The surface of the bacterial ATP-dependent Clp protease adapter protein ClpS covered by this nanobody is mostly helical, with small contributions from neighbouring loops. It mixes aliphatic and aromatic side chains with polar ones, among them aspartate, glutamine and histidine.

Target sequence: MTQTRQTRVPFTAGISAGPQTTYRPLETEEASEQAVSDEPPMYRVLLLNDDFTPMDFVVQILMQLFGMTFDQANAVMLEVHHYGRGVCGEFTREIAETRVSQVNQIAREHEYPLMCVMERAD

Starting nanobody sequence: EVQLVESGGGLVQPGGSLRLSCAASGFIFRGFTMSWVRQAPGKGLEWIGRILGFGSTKYNPSLQSLVTISRDNSKNTLYLQMNSLRAEDTATYYCARENLIELEIDYWGQGTTVTVSS

The predicted pose of the binder on its target:
């Protein structure tokens, strides 16, 4: 009797039958730097509320791009909905810029107006 | 490990209806966008539509009047309802999980075959 009833298909195959589905992460050249500062400044990455982006899209962004559990992502999504903004995390400048660009690009590919921004965390 | 298993395919008469199911396991189902894709014999892949974790949907405009995608997160199951089926809807239908970061499908089921014929 055969051992496996399901064959797993590699995930690298792309599909281009409907909305744009091709995406490359932004490549940020980071020149880091020989800063004199003892610690690099940190930046808070935020999602801003709007009336058109589905709540489940926000949860999926938080889980898949920011590594949150479902419960954490759901809580942040509710903060965005109720208070107008929610914190995705804190990062160094280059990483925060990359996350902001990734979220905004993914949102535009899905034709949602979701805005992601960053601000200095100090 | 991620597994997607389609079922419900078979022979159906023109004008008929059919509901396909996809049992999902190995991941937090409600946190992922899921898709249906089909491939008619000798043809390329055709995207049917997607459904987000809480039920928001988007469809291929050319198929929108024929199909409805739904999901039951308590049963980890994705559904495709097809109505008014035609001979050109004969295809293998695949359940798929989308990767939001890569904007690609990262896991596929084995497919279930639908044949629309008298």
């Amino acid at each position: 009797m055969t051992q496996t009833r399901q064959t797993r298909v590699p995930f690298t195959a792309g599909i281009s039958a409907g909305p744009q589905t091709t995406y490359r992460p932004l490549e940020t050249e980071e020149a880091s730097e020989q800063a004199v500062s003892d610690e690099p400044p940190m930046y808070r990455v935020l999602l801003l509320n709007d009336d058109f982006t589905p709540m489940d899209f926000v949860v999926q962004i938080l889980m898949q791009l920011f590594g949150m559990t479902f419960d954490q992502a759901n809580a942040v999504m509710l903060e965005v909905h109720h208070y107008g903004r929610g914190v995705c995390g804190e990062f160094t400048r280059e990483i925060a810029e990359t996350r902001v660009s990734q979220v905004n690009q993914i949102a535009r590919e899905h034709e949602y107006p979701l805005m992601c921004v960053m601000e200095r965390a100090d | 490990e991620v597994q997607l298993v389609e079922s419900g395919g078979g022979l159906v008469q023109p004008g008929g209806s059919l509901r396909l199911s996809c049992a999902a396991s190995g991941f937090i189902f409600r946190g992922f966008t899921m898709s249906w894709v089909r491939q008619a014999p000798g043809k390329g892949l055709e995207w049917i539509g997607r459904i987000l974790g809480f039920g928001s949907t988007k469809y291929n405009p050319s198929l929108q009047s024929l199909v409805t995608i739904s999901r039951d997160n308590s049963k980890n199951t994705l559904y495709l309802q097809m109505n008014s089926l035609r001979a050109e809807d004969t295809a293998t239908y695949y359940c798929a999980r989308e990767n939001l970061i890569e904007l690609e499908i990262d896991y596929w089921g084995q497919g279930t075959t639908v044949t629309v014929s008298s």

The site takes in much of the ClpS stretch from Pro54 to Leu65, together with Phe70, Asn74, Met77, Ile106, Glu109, His110 and Tyr112. Numbering is sequential along each chain and follows no antibody scheme. All structures and binding effects described here come from computation, not from experiment. Each round makes one or more replacements in the nanobody and is compared with the current lead, which at first is the starting design.

## Round 1: Thr33Asn and Ile101Leu

Thr33Asn in CDR1 is combined with Ile101Leu in CDR3, and the modelled interface deteriorates sharply. In the current lead, binder Thr33 hydrogen-bonds to target Gln60, while binder Ile101 rests against target Gln64 and Leu65. The variant cannot be placed reliably on ClpS, so its contacts are unknown, and this round alone cannot assign the loss to either replacement. Neither is kept.

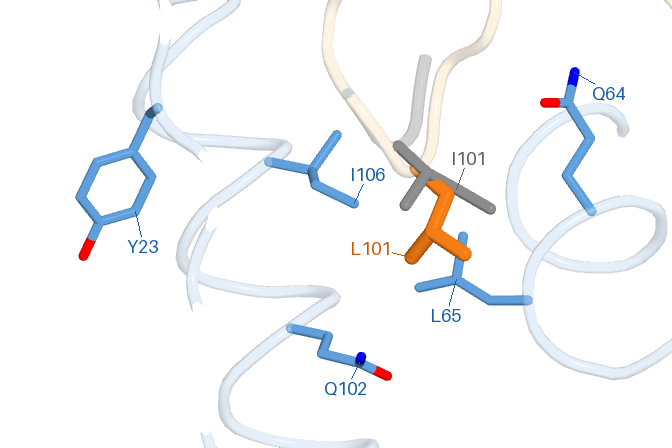
Ile101Leu near target Gln64, Leu65 and Ile106, with the old side chain in gray, the new one in orange and target residues in blue. Only one of the repeated predictions is pictured each time, with dashes for its possible hydrogen bonds; the text counts only contacts that most of the models share.

## Round 2: Gly31Thr and Leu100Thr

Together, Gly31Thr in CDR1 and Leu100Thr in CDR3 are predicted to impair binding severely, and are dropped. The backbones of both original residues hydrogen-bond to target Gln64, and the leucine lies among target Gln60, Ile61, Gln64 and Ile106. No dependable complex emerges for the variant. Threonine may be too short and polar to stand in for the leucine, too restrictive to stand in for the glycine, or both.

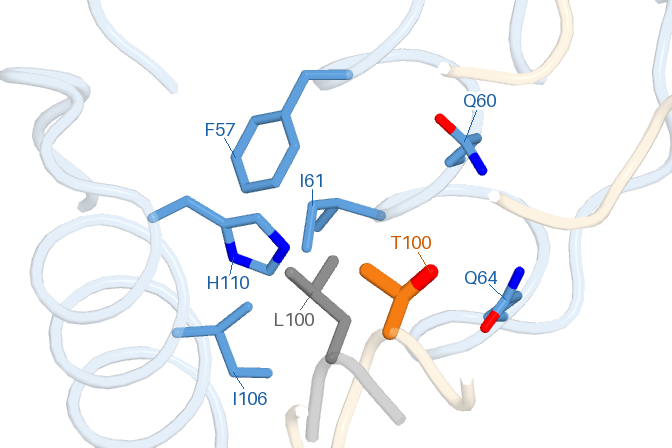
Leu100Thr among target Phe57, Gln60, Ile61, Gln64, Ile106 and His110.

## Round 3: Gly31Pro and Tyr107Val

For Gly31Pro in CDR1 with Tyr107Val in CDR3, the predicted effect is negative. The proline touches target Met63, but the glycine's backbone hydrogen bond to target Gln64 is gone. As the nanobody moves, its Phe32 leaves target Gln64 and its Phe54 leaves target Met55. Binder position 107 has no persistent contact in either form, so the rigid proline is the likelier, though unproven, cause. The current lead stands.

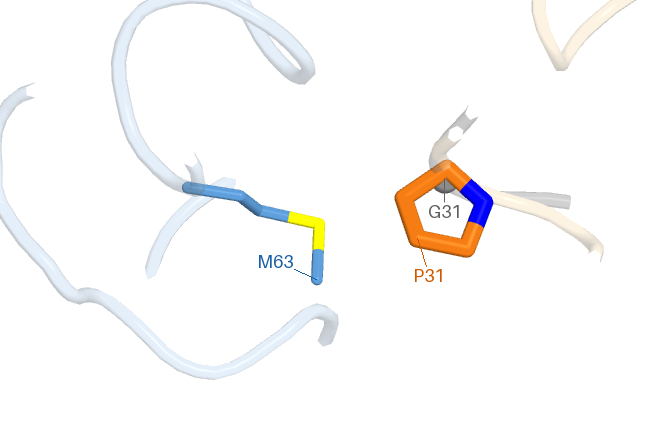
Gly31Pro beside target Met63.

## Round 4: Ile101Leu

Ile101Leu alone leaves predicted binding essentially unchanged and is not adopted. The nanobody settles differently, with the CDR3 leucine still against target Leu65 but no longer against Gln64. This position appears to accept either aliphatic isomer, which points to Thr33Asn as the main liability in round 1.

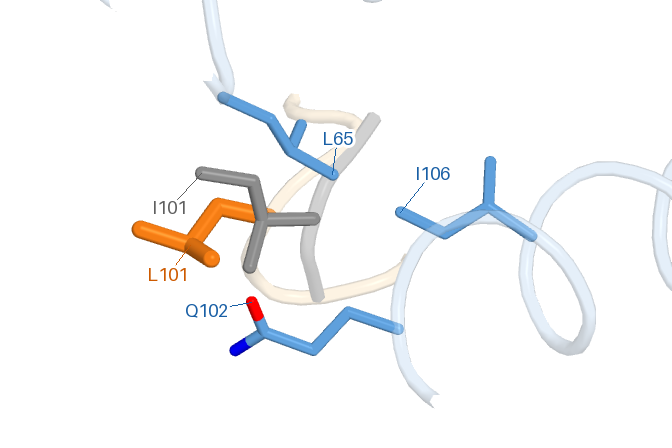
Ile101Leu near target Leu65, Gln102 and Ile106, with the old binder superposed on the new pose.

## Round 5: Phe54Leu

With Phe54Leu in CDR2, the modelled interaction gets weaker. The phenylalanine spans target Met55, Asp56, Val59 and Phe70. In the repositioned complex, leucine retains only the contact and backbone hydrogen bond with target Asp56. It is hydrophobic too, but seems too small to cover the nonpolar patch that the ring reaches. Phenylalanine stays.

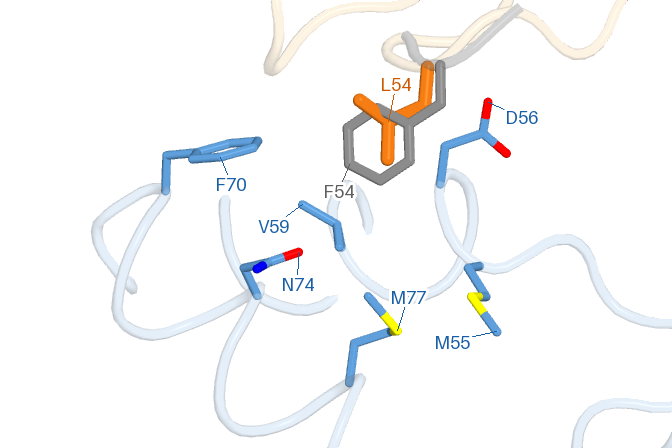
Phe54Leu with target Met55, Asp56, Val59 and Phe70.

## Round 6: Leu52Tyr and Leu103Asn

Pairing Leu52Tyr in CDR2 with Leu103Asn in CDR3 is predicted to impair binding. The tyrosine keeps target Phe57 and trades contact with target Asp56 for packing and a hydrogen bond at His110. Binder Leu103 lies against target Glu109, whereas asparagine only grazes that residue and target Phe11. The binder also moves, parting its Phe54 from target Met55 and its Leu100 from target Ile106. Lost packing may outweigh the new bond, and the pair is discarded.

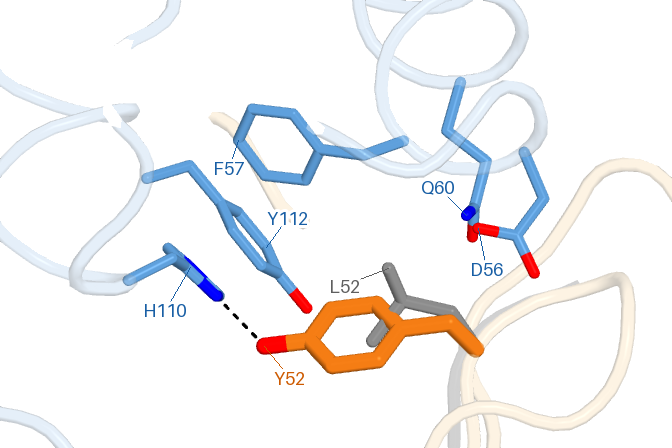
Leu52Tyr among target Asp56, Phe57, Gln60, His110 and Tyr112.

## Round 7: Ser56Tyr

The predicted effect of Ser56Tyr in CDR2 is strongly negative, and the current lead is retained. The serine sits against target Pro54 and hydrogen-bonds to target Asp56 through both backbone and side chain. The variant has no trustworthy bound arrangement. Tyrosine carries its hydroxyl at the far end of a bulky ring, which probably cannot fit this close polar contact.

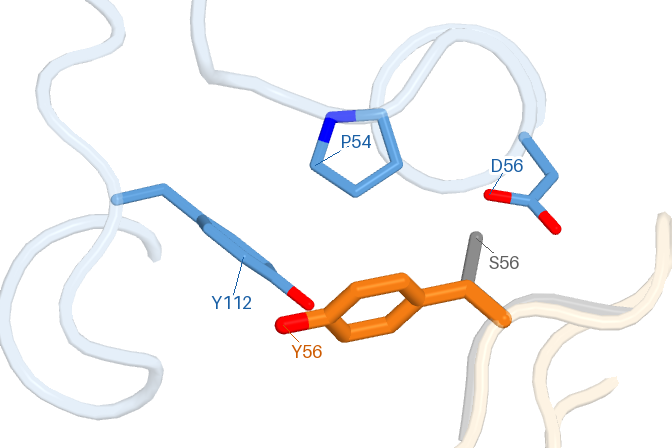
Ser56Tyr near target Pro54, Asp56 and Tyr112, with the variant superposed on the earlier pose.

## Round 8: Ser56Thr

Ser56Thr, at the same position, is predicted to improve binding, and the variant becomes the current lead. The nanobody adjusts its placement, while threonine preserves the contact with target Pro54 and the hydrogen bonds to target Asp56. These unchanged partners do not explain the gain. The added methyl group may fill space or steady the hydroxyl without lengthening its reach.

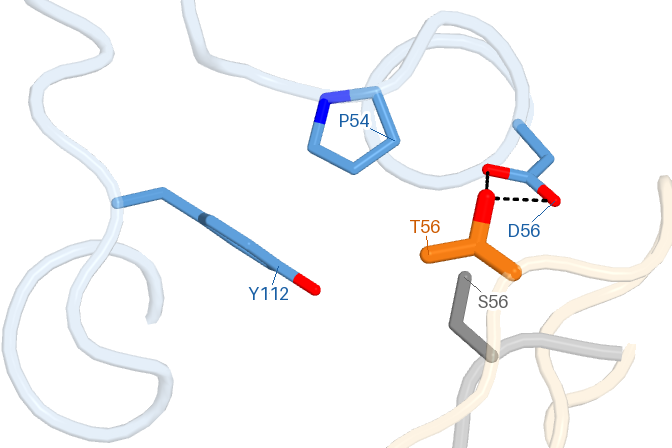
Ser56Thr beside target Pro54, Asp56 and Tyr112.

## Round 9: Thr33His

Thr33His in CDR1 makes the modelled interaction much weaker and is set aside. Like threonine, histidine hydrogen-bonds to target Gln60, and it adds packing against target Phe57 and Gln60. However, the nanobody is displaced: its Ile28 leaves target Met63, and its Gly31 and Gly53 lose their backbone hydrogen bonds to target Gln64 and Gln60, respectively. The larger ring seems to gain contacts at the expense of its neighbours.

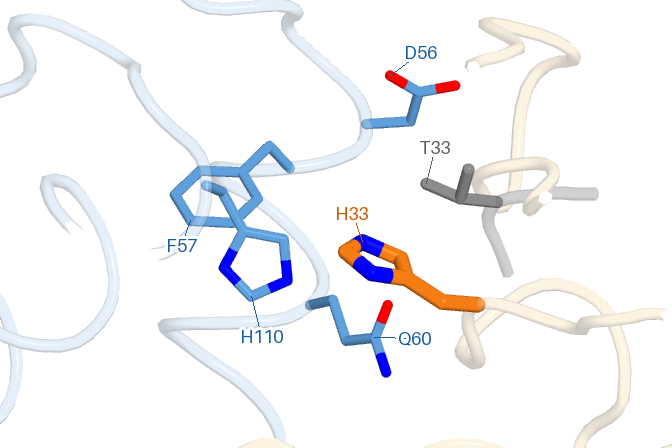
Thr33His with target Asp56, Phe57, Gln60 and His110.

## Round 10: Phe54Met

The modelled interface deteriorates with Phe54Met in CDR2. In an altered binding position, methionine holds the backbone hydrogen bond to target Asp56 and touches target Asp56 and Val59, but misses Met55 and Phe70. As with leucine, a nonaromatic chain appears unable to match the broad face of the ring, so phenylalanine remains.

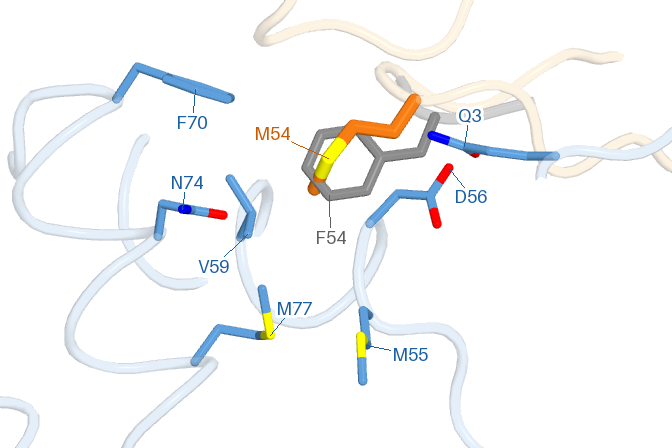
Phe54Met near target Met55, Asp56, Val59 and Phe70.

## Round 11: Arg30Ile

With Arg30Ile in CDR1, the modelled interaction gets stronger, and the replacement joins Ser56Thr in the current lead. Both old and new side chains lie against target Phe70, although the nanobody's placement changes. A compact hydrophobic residue plausibly suits this aromatic neighbour better than a long, flexible, charged one.

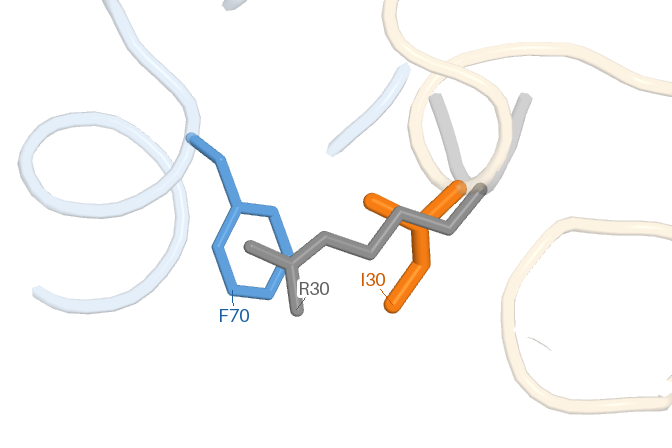
Arg30Ile beside target Phe70.

## Round 12: Thr56Ser and Tyr107Phe

Thr56Ser in CDR2 and Tyr107Phe in CDR3 have a negative predicted effect and are not carried forward. Serine keeps the side-chain hydrogen bond to target Asp56 but loses the backbone bond and the contact with target Pro54. The new phenylalanine reaches target Thr4, and binder Arg50 gains a hydrogen bond to target Tyr112. The outcome fits the preference for threonine in round 8, though Tyr107Phe may contribute.

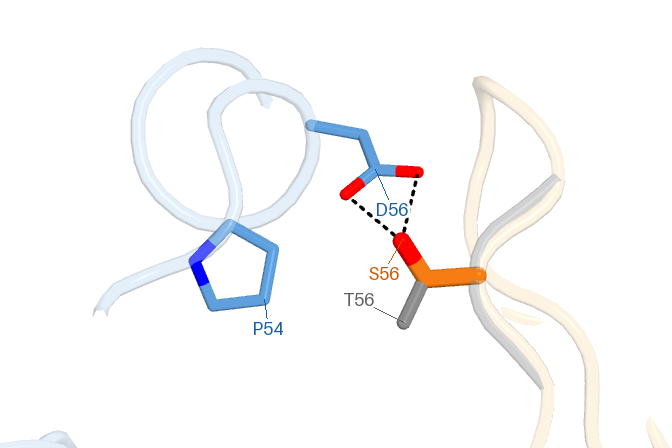
Thr56Ser with target Pro54 and Asp56, the old binder overlaid on the new pose.

## Round 13: Thr33Leu and Leu100Gln

When Thr33Leu in CDR1 accompanies Leu100Gln in CDR3, the modelled interface deteriorates greatly. In the current lead, which stays in place, Thr33 hydrogen-bonds to target Gln60 and Leu100 nestles among target Phe57, Gln60, Ile61, Gln64 and Ile106. The variant's position on ClpS is too uncertain to interpret. One replacement removes a bonding hydroxyl and the other puts an amide in a largely nonpolar setting, so either could be costly.

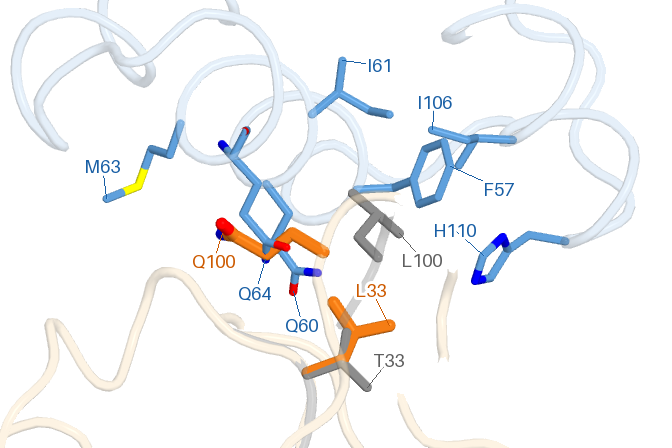
Leu100Gln and Thr33Leu near target Phe57, Gln60, Ile61, Gln64 and Ile106, with the variant overlaid on the earlier pose.

## Round 14: Ile30Leu and Leu52Tyr

Ile30Leu in CDR1 plus Leu52Tyr in CDR2 weakens the modelled interaction, and both are dropped. Binder Leu30 keeps target Phe70 and adds a backbone hydrogen bond to target Gln60. The tyrosine retains target Asp56 and Phe57, extends to Gln60, His110 and Tyr112, and hydrogen-bonds to that histidine. Despite further gains nearby, binder Ile28 and Phe54 lose target Met63 and Met55, respectively. As in round 6, new contacts may not compensate for lost hydrophobic ones, although neither round isolates the tyrosine.

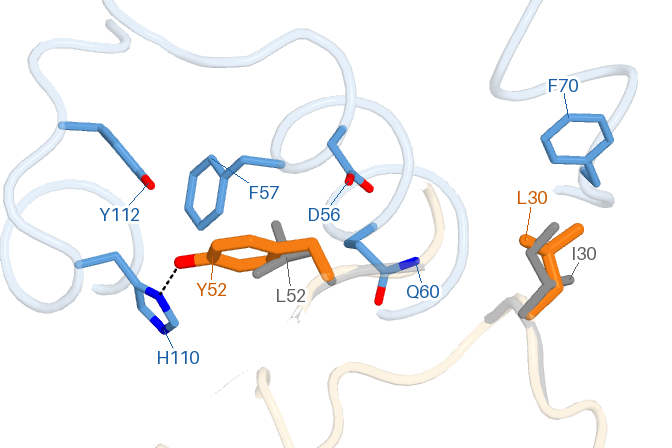
Leu52Tyr and Ile30Leu with target Asp56, Phe57, Gln60, Phe70, His110 and Tyr112, the old binder superposed on the new pose.

## Round 15: Phe32Tyr

The predicted effect of Phe32Tyr in CDR1 is about neutral. Either ring rests against target Gln64, and the added hydroxyl finds no hydrogen-bonding partner on ClpS. The shared ring probably supplies what this position contributes. The current lead keeps phenylalanine.

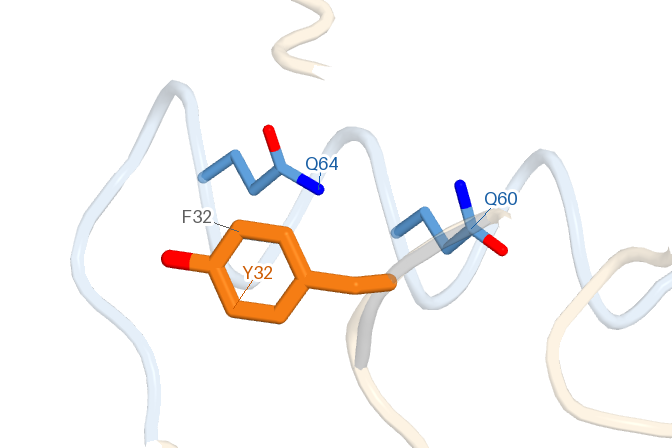
Phe32Tyr near target Gln60 and Gln64, with the old binder overlaid on the new pose.

## Round 16: Thr33Leu

On its own, Thr33Leu is predicted to impair binding heavily and is rejected. Leucine loses the hydrogen bonds to target Gln60 and only brushes target Gln60, Gln64 and His110. The displaced binder gains contact between its Leu52 and target Pro54, and a salt bridge from its Lys58 to target Glu111, while its Ile28 leaves target Met63. Alongside the histidine and asparagine variants, this suggests that both the size and the hydroxyl of threonine matter.

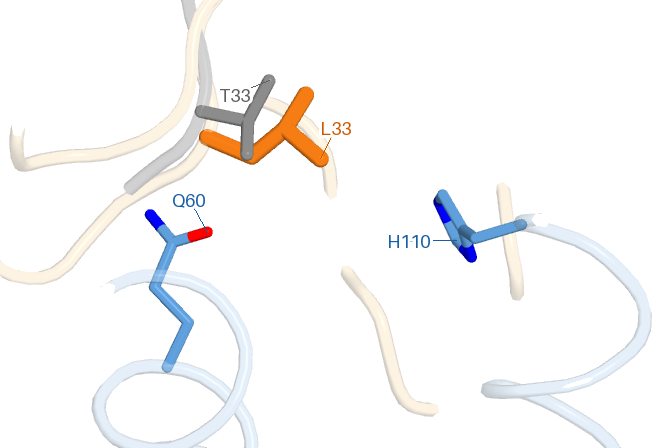
Thr33Leu beside target Gln60 and His110.

## Round 17: Phe54Leu

Phe54Leu, now in a binder carrying Ile30 and Thr56, again has a negative predicted effect and is left out. Leucine keeps the backbone hydrogen bond to target Asp56 and this time reaches target Phe70, but not Met55 or Val59. The accompanying movement separates binder Ile28 from target Met63. Incomplete coverage of the patch remains the likely explanation.

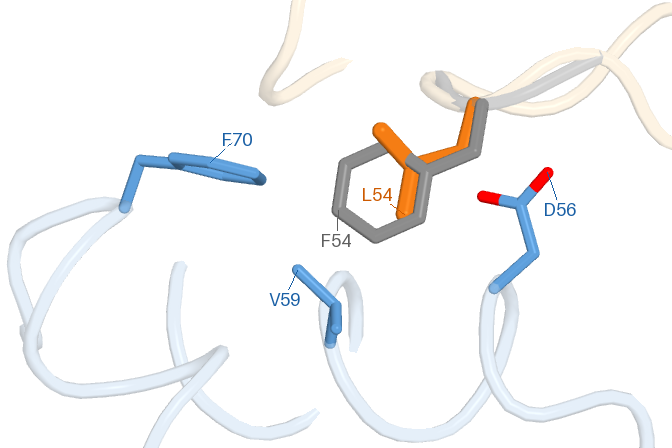
Phe54Leu with target Asp56, Val59 and Phe70, the old binder superposed on the new pose.

## Round 18: Arg50Ser and Glu102Ile

With Arg50Ser in CDR2 and Glu102Ile in CDR3, the modelled interface improves, and both enter the current lead. Neither position contacts ClpS consistently, before or after. The nanobody does resettle, forming hydrogen bonds from its Lys58 to target Tyr112 and from its Glu98 to target His110. The benefit therefore seems indirect, perhaps because removing these charged side chains frees their neighbours, and cannot be credited to either replacement alone.

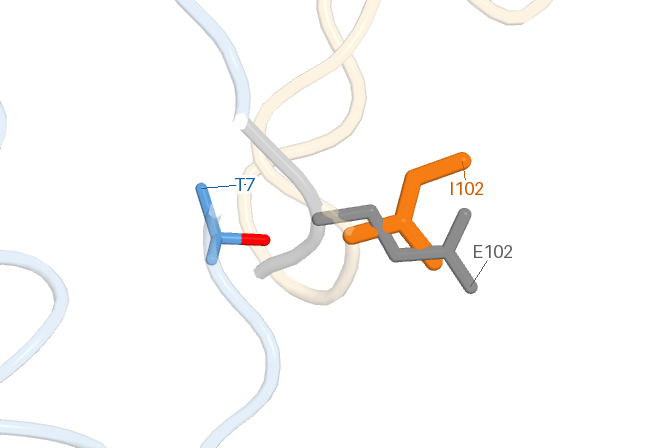
Glu102Ile and target Thr7, with the old binder overlaid on the new pose.

## Round 19: Ser35His

Ser35His in CDR1 makes no appreciable difference to predicted binding and is not retained. Neither residue has a lasting contact with ClpS. As the binder readjusts, its Leu100 gains contact with target His110 and its Lys58 loses the hydrogen bond to target Tyr112, changes that may roughly cancel.

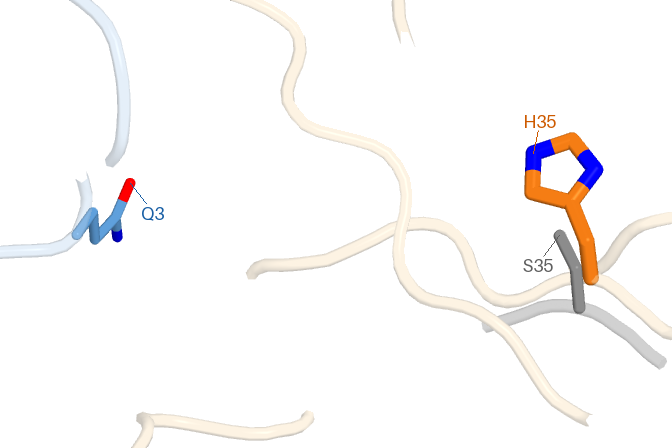
Ser35His with target Gln3.

## The resulting design

The best design in the series carries Arg30Ile, Arg50Ser, Ser56Thr and Glu102Ile. Its interface is predicted with confidence, and its modelled interaction is much stronger than that of the starting nanobody.

Final nanobody sequence: EVQLVESGGGLVQPGGSLRLSCAASGFIFIGFTMSWVRQAPGKGLEWIGSILGFGTTKYNPSLQSLVTISRDNSKNTLYLQMNSLRAEDTATYYCARENLIILEIDYWGQGTTVTVSS

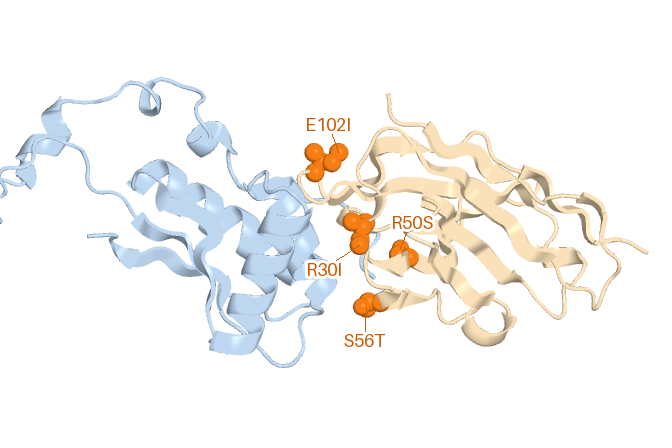
The whole final complex, with ClpS in pale blue, the nanobody in pale orange and side chains that differ from the start as orange spheres.

The predictions favor a binder that meets target Asp56, Gln60 and Gln64 with backbone groups and compact hydroxyl side chains. Threonine is preferred at binder position 33, facing target Gln60, and at binder position 56, facing target Asp56. The backbones of binder Gly31, Gly53, Phe54, Gly55 and Leu100 complete this network, while binder Lys58 and Glu98 add hydrogen bonds around target His110 and Tyr112.

Around these bonds, the models favor hydrophobic side chains of a suitable shape: phenylalanine at binder position 54 across target Met55, Val59 and Phe70, and isoleucine at binder position 30 against the same Phe70. The binder's leucines at 52, 100 and 103 and its glycine at 31 seem worth keeping, though the evidence comes only from paired replacements. Phe32Tyr, Ser35His and Ile101Leu are tolerated, and uncharged residues at binder positions 50 and 102 are favored as the serine and isoleucine pair.

The predictions argue against bulky residues at binder positions 33 and 56, against nonaromatic ones at 54 and, more tentatively, against polar ones at 100. They also disfavor side chains that gain contacts of their own while pulling neighbouring residues away from their backbone hydrogen bonds and hydrophobic partners.